A tyrosine on a loop stands out in the otherwise largely helical site considered here. It belongs to the bacterial sporulation initiation inhibitor protein Soj, and the binder is a nanobody. All structures and binding effects below are computed; none is measured.

Target sequence: MAKIIAIVNQKGGVGKTTTAVNITAALALSGAKVLLCDFDPQANATSGLGVDKKIVTNSVYDMLINEALPEKCVTHTEYGDVIPSCSALAGATVELISLEKREYRLQKQLDYLRSAYDYILIDCPPSLELLTLNALCASDSILIPVQCEYYALEGLSDLMSTMRAVKRTLNPRLEIFGVLLTMFDGRTNFSNQVAQEVRRHFPGKTFKSVIPRNVRIAEAPSYGVPVFAYDRTSKGALAYMAVAEEILRK

Starting nanobody: QVQLVETGGGSVQAGDSLTLSCAASERISSFIVMGWYRQVPGKEREPVAALIPEFDFTNYADSVEGRFTISRDNAKNTMYLRMSSLKPEDTAVYYCAAKGRAPYGPARDYWGQGTQVTVSS

The two are predicted to dock like this:
């Protein structure tokens, strides 16, 4: 049965989609059966795995709103399977408001896919609205990329408040899978301060591997590929492979 | 409604110390971040110091680091700014600010009414 892991942070620009794409690909390269559910209307994870979002016929929107069969919404790629997103998902919050069990629609659909995969990852939208609640209710745990920058701990504190509320009221099984330090620059005192605070507050839950600031990670999305397919020897590619090894051992 | 009330402003000489207080109507732990801002007339409000209660993490503007200390008393729901080695350029209206926890919606910002600090040379 698949572990369902939401990749979340409430601050934009924290490498959420990059983490989702590259961990999916790294787990798949390591032999795991992996599905990435692109749950962001921008569809950047869809494009990042090489799927053209303009020709997608069955998307996460169709699965969520129109109850399309989950297996019909899966696109196979050489980097793992994906449920593509589309811009129509931006309007789904309004459509969900009047529906029964509106927080649990994604859970219902993804539960049908658990037996086919080892991991199901969800690339969550950046805002705290009904789409994000659907992702958190569908998930067993959350993976939190934290960019080592000035506002990182504020964003993390905000997310923890959300996670605690969801755990109390909507999904009692929700746990922290891990915190992943991203865009790390060990030469700066501030990056090291953030890393130290995260490690202190999440003992045993902070990944040992860190994702460095790396130009190859930033370049790969414009080619529609994960970083190891773009430059498999880059520090970025090696770092995501190390993160995947940590995930497989959990 | 969250209320933030600053006290402790006043006029002092350069080199003196002054401590500002911000009494909150809620527990300090109910905020994502609290902090102090200051504003000189005709200029934008600028950050001075911040406290993230969950991590007990503090941060300071470069212009005040080493001279100012932010702290809190959880039992009194009060945040402090101890200002030492004050300079005339520290003259401003000082505001207490906080961002509330909003687990299902956008966080709301709260501001005090401000307290004047005047540093004479």
């Amino acid at each position: 049965m698949a572990k369902i892991i939401a990749i979340v942070n409430q601050k934009g620009g924290v490498g959420k989609t990059t983490t989702a794409v590259n961990i999916t690909a790294a787990l798949a390269l390591s032999g795991a059966k992996v599905l990435l559910c692109d749950f962001d209307p921008q569809a950047n994870a869809t494009s990042g795995l090489g799927v053209d979002k303009k020709i997608v016929t069955n998307s996460v929107y169709d699965m969520l709103i129109n109850e399309a069969l989950p297996e019909k919404c899966v696109t196979h790629t050489e980097y793992g399977d994906v449920i593509p997103s589309c811009s129509a998902l931006a309007g789904a919050t309004v459509e969900l408001i009047s529906l029964e069990k509106r927080e649990y629609r994604l859970q219902k659909q993804l539960d049908y896919l658990r037996s086919a995969y080892d991991y199901i990852l969800i690339d969550c939208p950046p805002s705290l609205e009904l789409l994000t609640l659907n992702a958190l209710c569908a998930s067993d745990s959350i993976l939190i990329p934290v960019q080592c920058e000035y506002y990182a701990l504020e964003g993390l504190s905000d997310l923890m408040s959300t996670m605690r509320a969801v755990k109390r009221t909507l999904n009692p099984r929700l746990e922290i899978f891990g915190v992943l330090l991203t865009m790390f620059d060990g030469r700066t005192n501030f990056s090291n301060q953030v890393a130290q605070e995260v490690r202190r507050h999440f003992p045993g839950k902070t990944f040992k591997s860190v994702i460095p600031r790396n130009v190859r990670i930033a370049e790969a999305p414009s080619y529609g590929v994960p970083v190891f397919a773009y430059d498999r020897t880059s520090k970025g590619a090696l770092a995501y492979m190390a993160v995947a090894e940590e995930i497989l051992r959990k | 409604q969250v209320q933030l009330v600053e006290t402790g402003g006043g006029s002092v000489q350069a080199g003196d110390s002054l401590t500002l207080s911000c009494a909150a109507s809620e527990r300090i732990s109910s905020f994502i971040v609290m902090g102090w801002y200051r504003q000189v007339p005709g200029k934008e409000r600028e950050p001075v110091a911040a406290l993230i209660p969950e991590f007990d993490f503090t941060n300071y503007a470069d212009s005040v680091e080493g001279r100012f200390t932010i702290s809190r008393d959880n039992a009194k729901n009060t945040m402090y700014l101890r200002m030492s080695s004050l300079k005339p350029e520290d003259t401003a209206v000082y505001y207490c600010a906080a961002k509330g926890r909003a687990p299902y919606g956008p966080a709301r910002d709260y501001w005090g009414q401000g307290t004047q600090v005047t540093v004479s040379s």

Residues are numbered sequentially along each chain, without an antibody numbering scheme. Each step mutates the reference, meaning the best design so far.

Is the V33T variant a stronger binder than the starting design? Prediction: yes, stronger. In the binder's CDR1, Val33 rests against the target's Glu154, and threonine keeps that contact. The binder's Glu54 also gains contact with the target's Ser157. Threonine has much the same shape as valine but carries a hydroxyl, which may suit an acidic neighbour better, although no new hydrogen bond appears. V33T enters the reference.

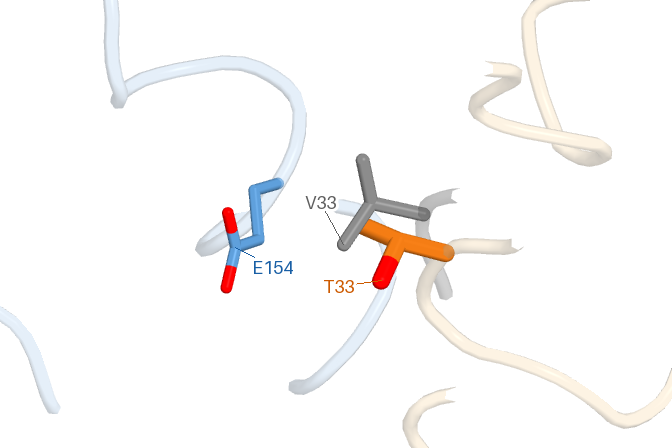
V33T beside the target's Glu154, with the old side chain in gray, the new one in orange and target residues in blue. In every panel, a dashed line is a polar contact in that particular model; a bond that most other predictions lack is treated as absent in the text.

Is F55L an upgrade over the reference? Prediction: no, it is a large downgrade. The binder's Phe55, in CDR2, nestles among the target's Leu153, Leu156, Ser157, His201 and Phe202. With leucine there, no reliable binding arrangement emerges. Leucine is hydrophobic too, so this patch probably needs the size and flat shape of the ring as well.

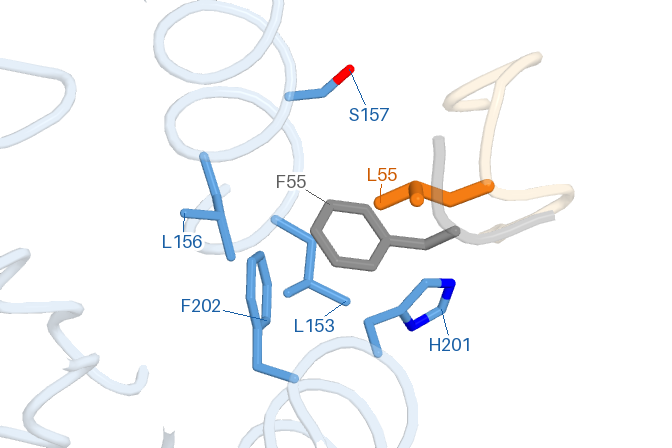
F55L with the target's Leu153, Leu156, Ser157, His201 and Phe202.

What is the net effect of F55Q? Prediction: a net loss in binding. The nanobody docks differently, and Gln55 leaves the phenylalanine's contacts behind to lie against the target's Arg213 and hydrogen-bond to it. A polar amide seems a poor match for the original, mostly hydrophobic patch.

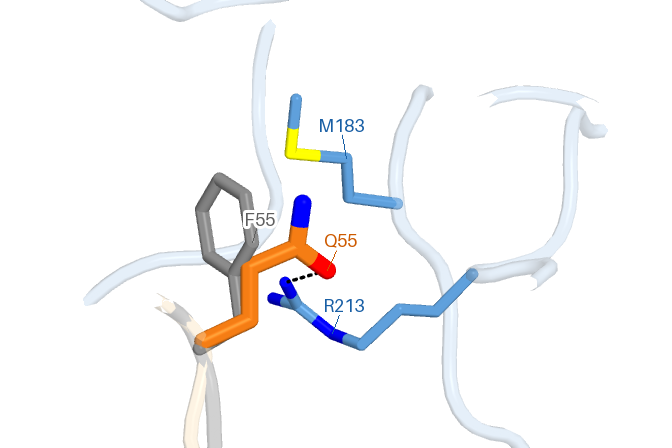
F55Q near the target's Met183 and Arg213, with the old binder laid onto the new pose.

Briefly, what does I32R+R101F do to binding? Prediction: it impairs it severely. In the reference, the binder's Ile32 (CDR1) touches the target's Glu154 and Asp158, and its backbone hydrogen-bonds to Ser157. The binder's Arg101 (CDR3) lies against the target's Leu128 and forms a salt bridge with Asp158. The double mutant has no dependable pose. It puts a long, charged side chain in place of a compact one and removes the salt bridge partner, but neither mutation can be blamed individually.

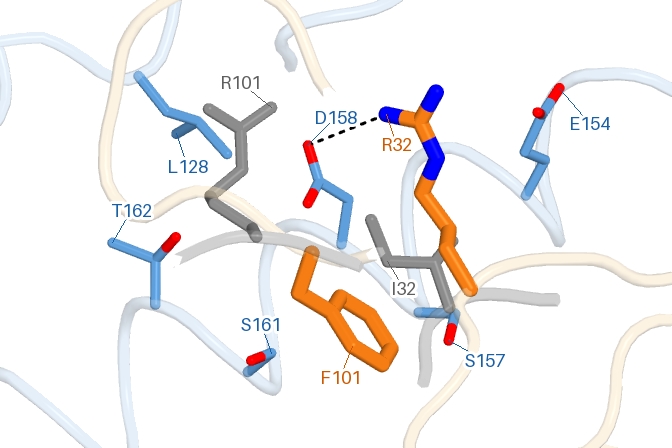
I32R+R101F with the target's Leu128, Glu154, Ser157, Asp158, Ser161 and Thr162.

Following E54K, how does the binder compare with the reference? Prediction: it binds worse. The binder's Glu54, in CDR2, forms a salt bridge with the target's Arg164, hydrogen-bonds to His201 and touches Ser157 and Met160. Lysine keeps only the Met160 contact and brings a positive charge close to Arg164. Turning attraction into repulsion likely explains the loss, despite new packing between the binder's Asn59 and the target's Tyr150.

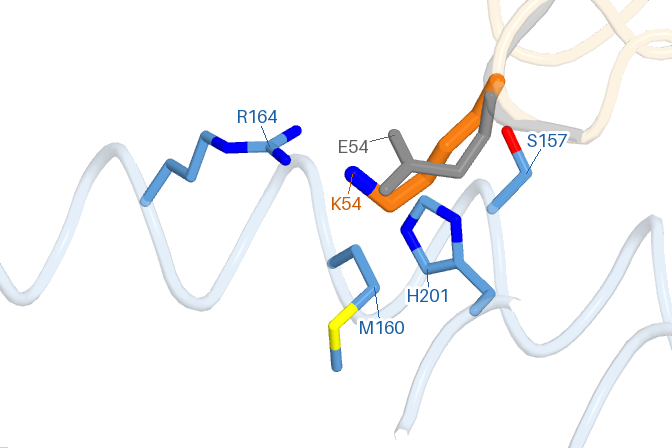
E54K with the target's Ser157, Met160, Arg164 and His201.

Should Y104F be avoided? Prediction: no, it boosts binding. The binder's Tyr104, in CDR3, sits against the target's Leu133, Ala165, Val166 and Leu170, and hydrogen-bonds to Thr169 and the Ala165 backbone. Phenylalanine gives up those bonds but keeps the hydrophobic contacts. Burying a hydroxyl means stripping away its water, and here the bonds may not repay that cost. Y104F is carried forward.

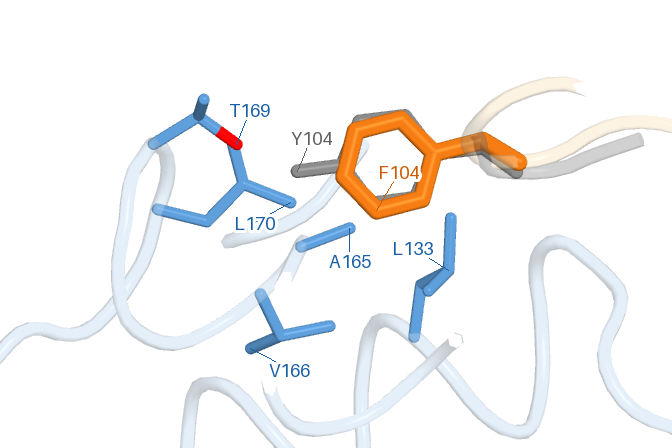
Y104F with the target's Leu133, Ala165, Val166, Thr169 and Leu170.

Is the F55Y variant a stronger binder than the reference? Prediction: no, far weaker. No convincing complex is found, even though tyrosine retains the ring that meets the target's Leu153, Leu156 and Phe202. The added hydroxyl may be too bulky or too polar for this space.

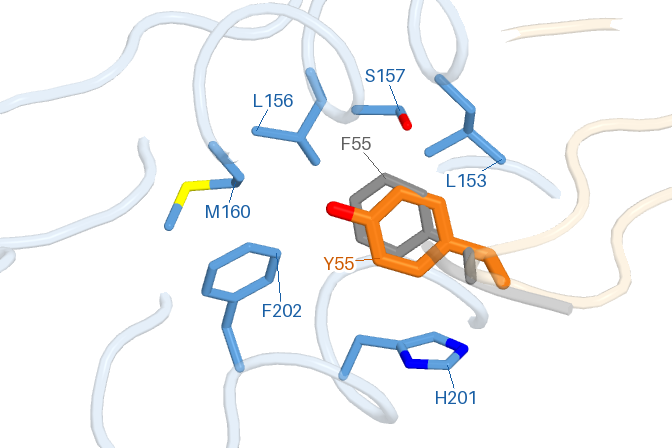
F55Y with the target's Leu153, Leu156, Ser157, Met160, His201 and Phe202.

Is I32Y an upgrade over the reference? Prediction: no, it is a steep downgrade. The binder's Ile32 fits against the target's Glu154 and Asp158 while its backbone bonds to Ser157, whereas the tyrosine variant cannot be placed with confidence. A large ring plausibly disrupts this close approach to the helix.

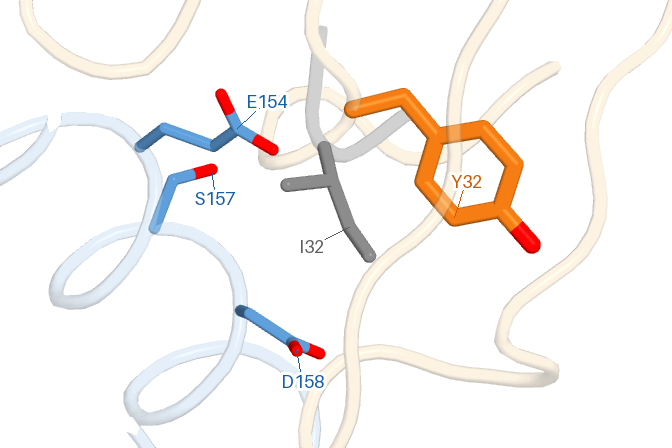
I32Y near the target's Glu154, Ser157 and Asp158, with the variant laid onto the earlier design's pose.

What is the net effect of A107L? Prediction: a net gain in binding. The binder's Ala107, in CDR3, makes no lasting contact with the target, and leucine only grazes the target's Asp158. So light a touch does not explain the gain. A107L joins the reference.

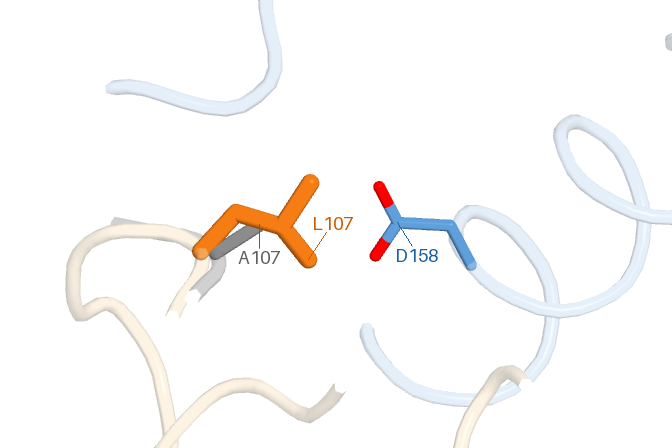
A107L beside the target's Asp158.

Briefly, what does I52V do to binding? Prediction: it has essentially no effect. The binder's Ile52, in CDR2, presses against the target's Leu153 and Glu154, while the shorter valine only brushes those residues and Ser157. Elsewhere, the binder's Asn59 gains packing with the target's Tyr150, and the binder's Glu54 loses it with the target's Ser157. These small changes may cancel out. The reference keeps isoleucine.

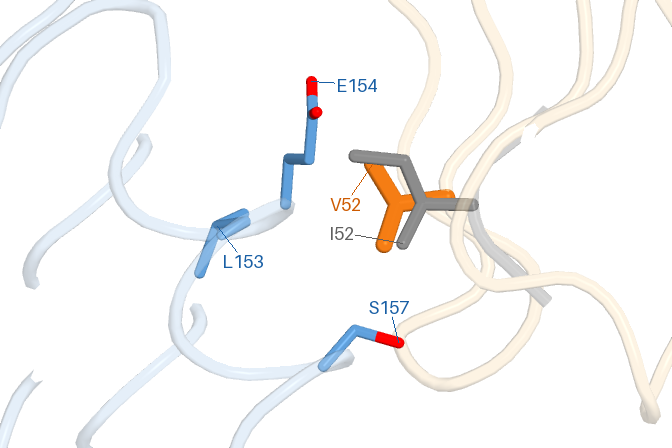
I52V with the target's Leu153, Glu154 and Ser157.

Following N59M, how does the binder compare with the reference? Prediction: it binds comparably. The binder's Asn59, in CDR2, hydrogen-bonds to the target's Tyr150, and methionine leans against that residue instead. The binder's Phe57 gains contact with the target's Glu197, while the binder's Glu54 loses its packing and hydrogen bond with the target's His201. Tyrosine offers both a hydroxyl and a ring, which may be why either partner serves. Asn59 stays.

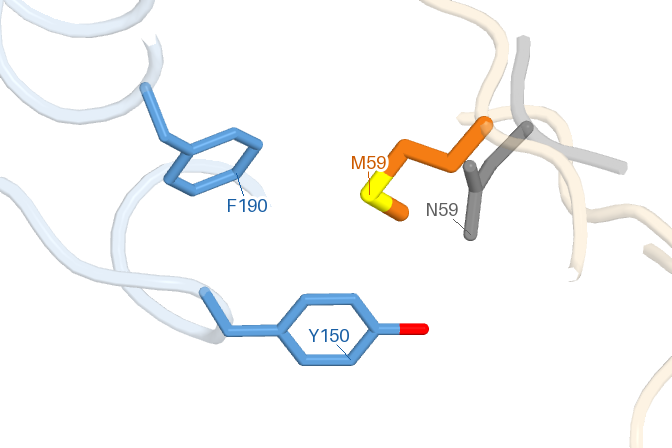
N59M with the target's Tyr150 and Phe190.

Should I32L+F55G be avoided? Prediction: yes, binding drops sharply. In the reference, the binder's Ile32 engages the target's Ser157 and Asp158, and the binder's Phe55 meets the target's Leu153, Leu156, Ser157 and His201. The variant yields no trustworthy pose. Removing the whole ring could be enough, given the earlier results at position 55, so the effect of leucine at 32 remains unknown.

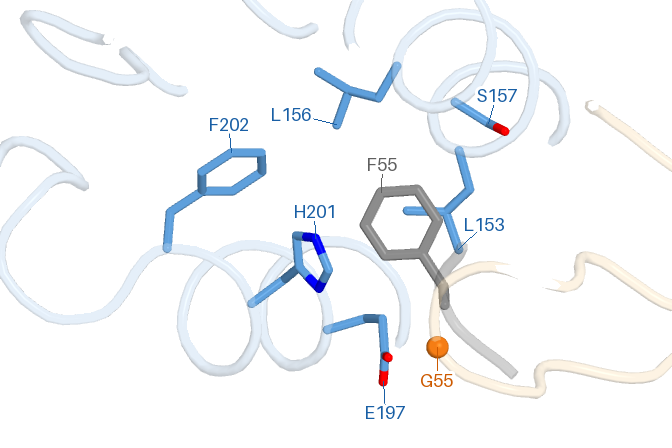
F55G near the target's Leu153, Leu156, Ser157, Glu197, His201 and Phe202, with the variant laid onto the earlier design's pose.

Is the F55K variant a stronger binder than the reference? Prediction: no, much weaker. Lysine offers a flexible, charged chain where the binder's phenyl ring meets the target's Leu153 and Leu156, and no clear docking results. It likely matches neither the shape nor the hydrophobic character of the patch.

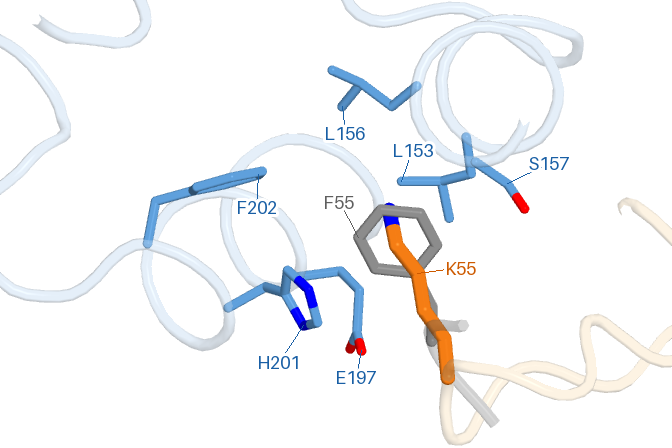
F55K near the target's Leu153, Leu156, Ser157, Glu197, His201 and Phe202, with the variant laid onto the earlier design's pose.

Is F55H an upgrade over the reference? Prediction: no, it is a major downgrade. Histidine presents a flat ring to the same target leucines, but a smaller and more polar one, and the binder's placement becomes uncertain. Taken together, the substitutions suggest that this patch selects for size, shape and nonpolarity at once.

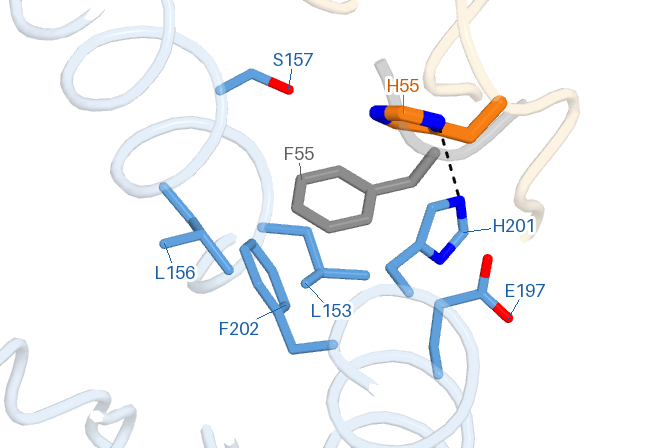
F55H with the target's Leu153, Leu156, Ser157, Glu197, His201 and Phe202.

What is the net effect of G100Y+P103A? Prediction: a net gain in binding. Both mutations lie in the binder's CDR3. Position 100 has no persistent target contact as either glycine or tyrosine. Pro103 skims the target's Ala165 and Arg168, and alanine skims only Ala165. The binder's Ile32 adds packing against the target's Ser157, while the binder's Lys99 trades its salt bridge with the target's Glu154 for simple contact. These shifts do not clearly account for the gain. Replacing glycine and proline could alter the loop's shape, but neither mutation can be credited alone. Both are kept.

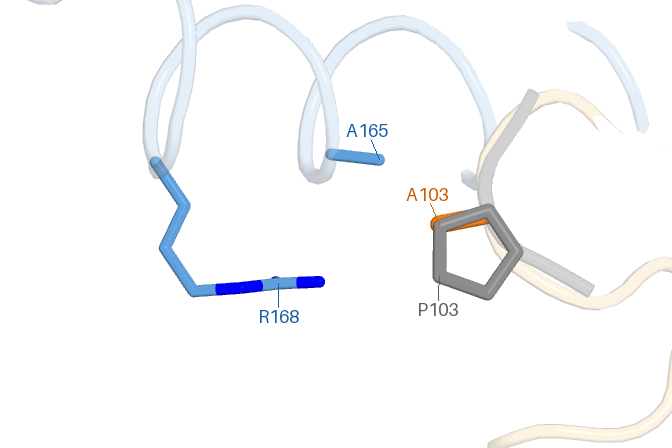
P103A with the target's Ala165 and Arg168.

The best design overall is therefore V33T+G100Y+P103A+Y104F+A107L. It is predicted to bind far better than the starting nanobody, and its interface is modelled with confidence.

Final sequence: QVQLVETGGGSVQAGDSLTLSCAASERISSFITMGWYRQVPGKEREPVAALIPEFDFTNYADSVEGRFTISRDNAKNTMYLRMSSLKPEDTAVYYCAAKYRAAFGPLRDYWGQGTQVTVSS

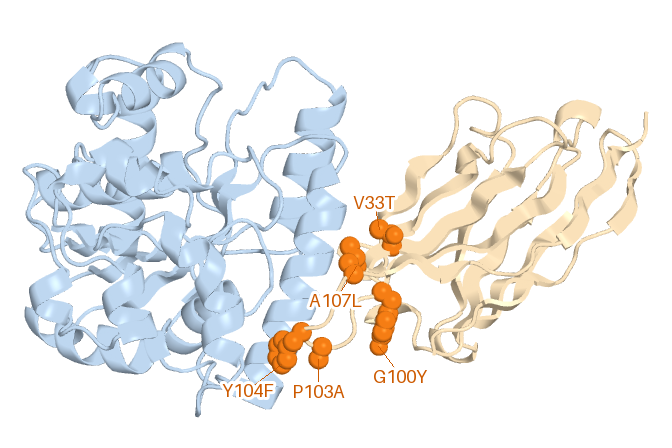
The whole final complex, with the target in pale blue, the binder in pale orange and the side chains that differ from the start as orange spheres.

For this target, the predictions favor a phenylalanine on each of two hydrophobic patches: binder position 55 against the target's Leu153, Leu156, His201 and Phe202, and binder position 104 against the target's Leu133, Ala165, Val166 and Leu170. They favor an acid at binder position 54, facing the target's Arg164, and isoleucine at 32 and threonine at 33 along the target helix bearing Glu154 and Asp158. The binder's Arg101 pairs with the target's Asp158 and its Phe57 adds packing on the target's Leu153, though neither is tested alone.

Binder position 52 tolerates valine, and 59 accepts asparagine or methionine. Leucine at 107 and the combination of Tyr100 and Ala103 are favored for reasons the contacts leave open. The predictions argue against a positive charge at 54, a bulky ring at 32, a hydroxyl on the ring at 104 and, above all, replacing the binder's Phe55.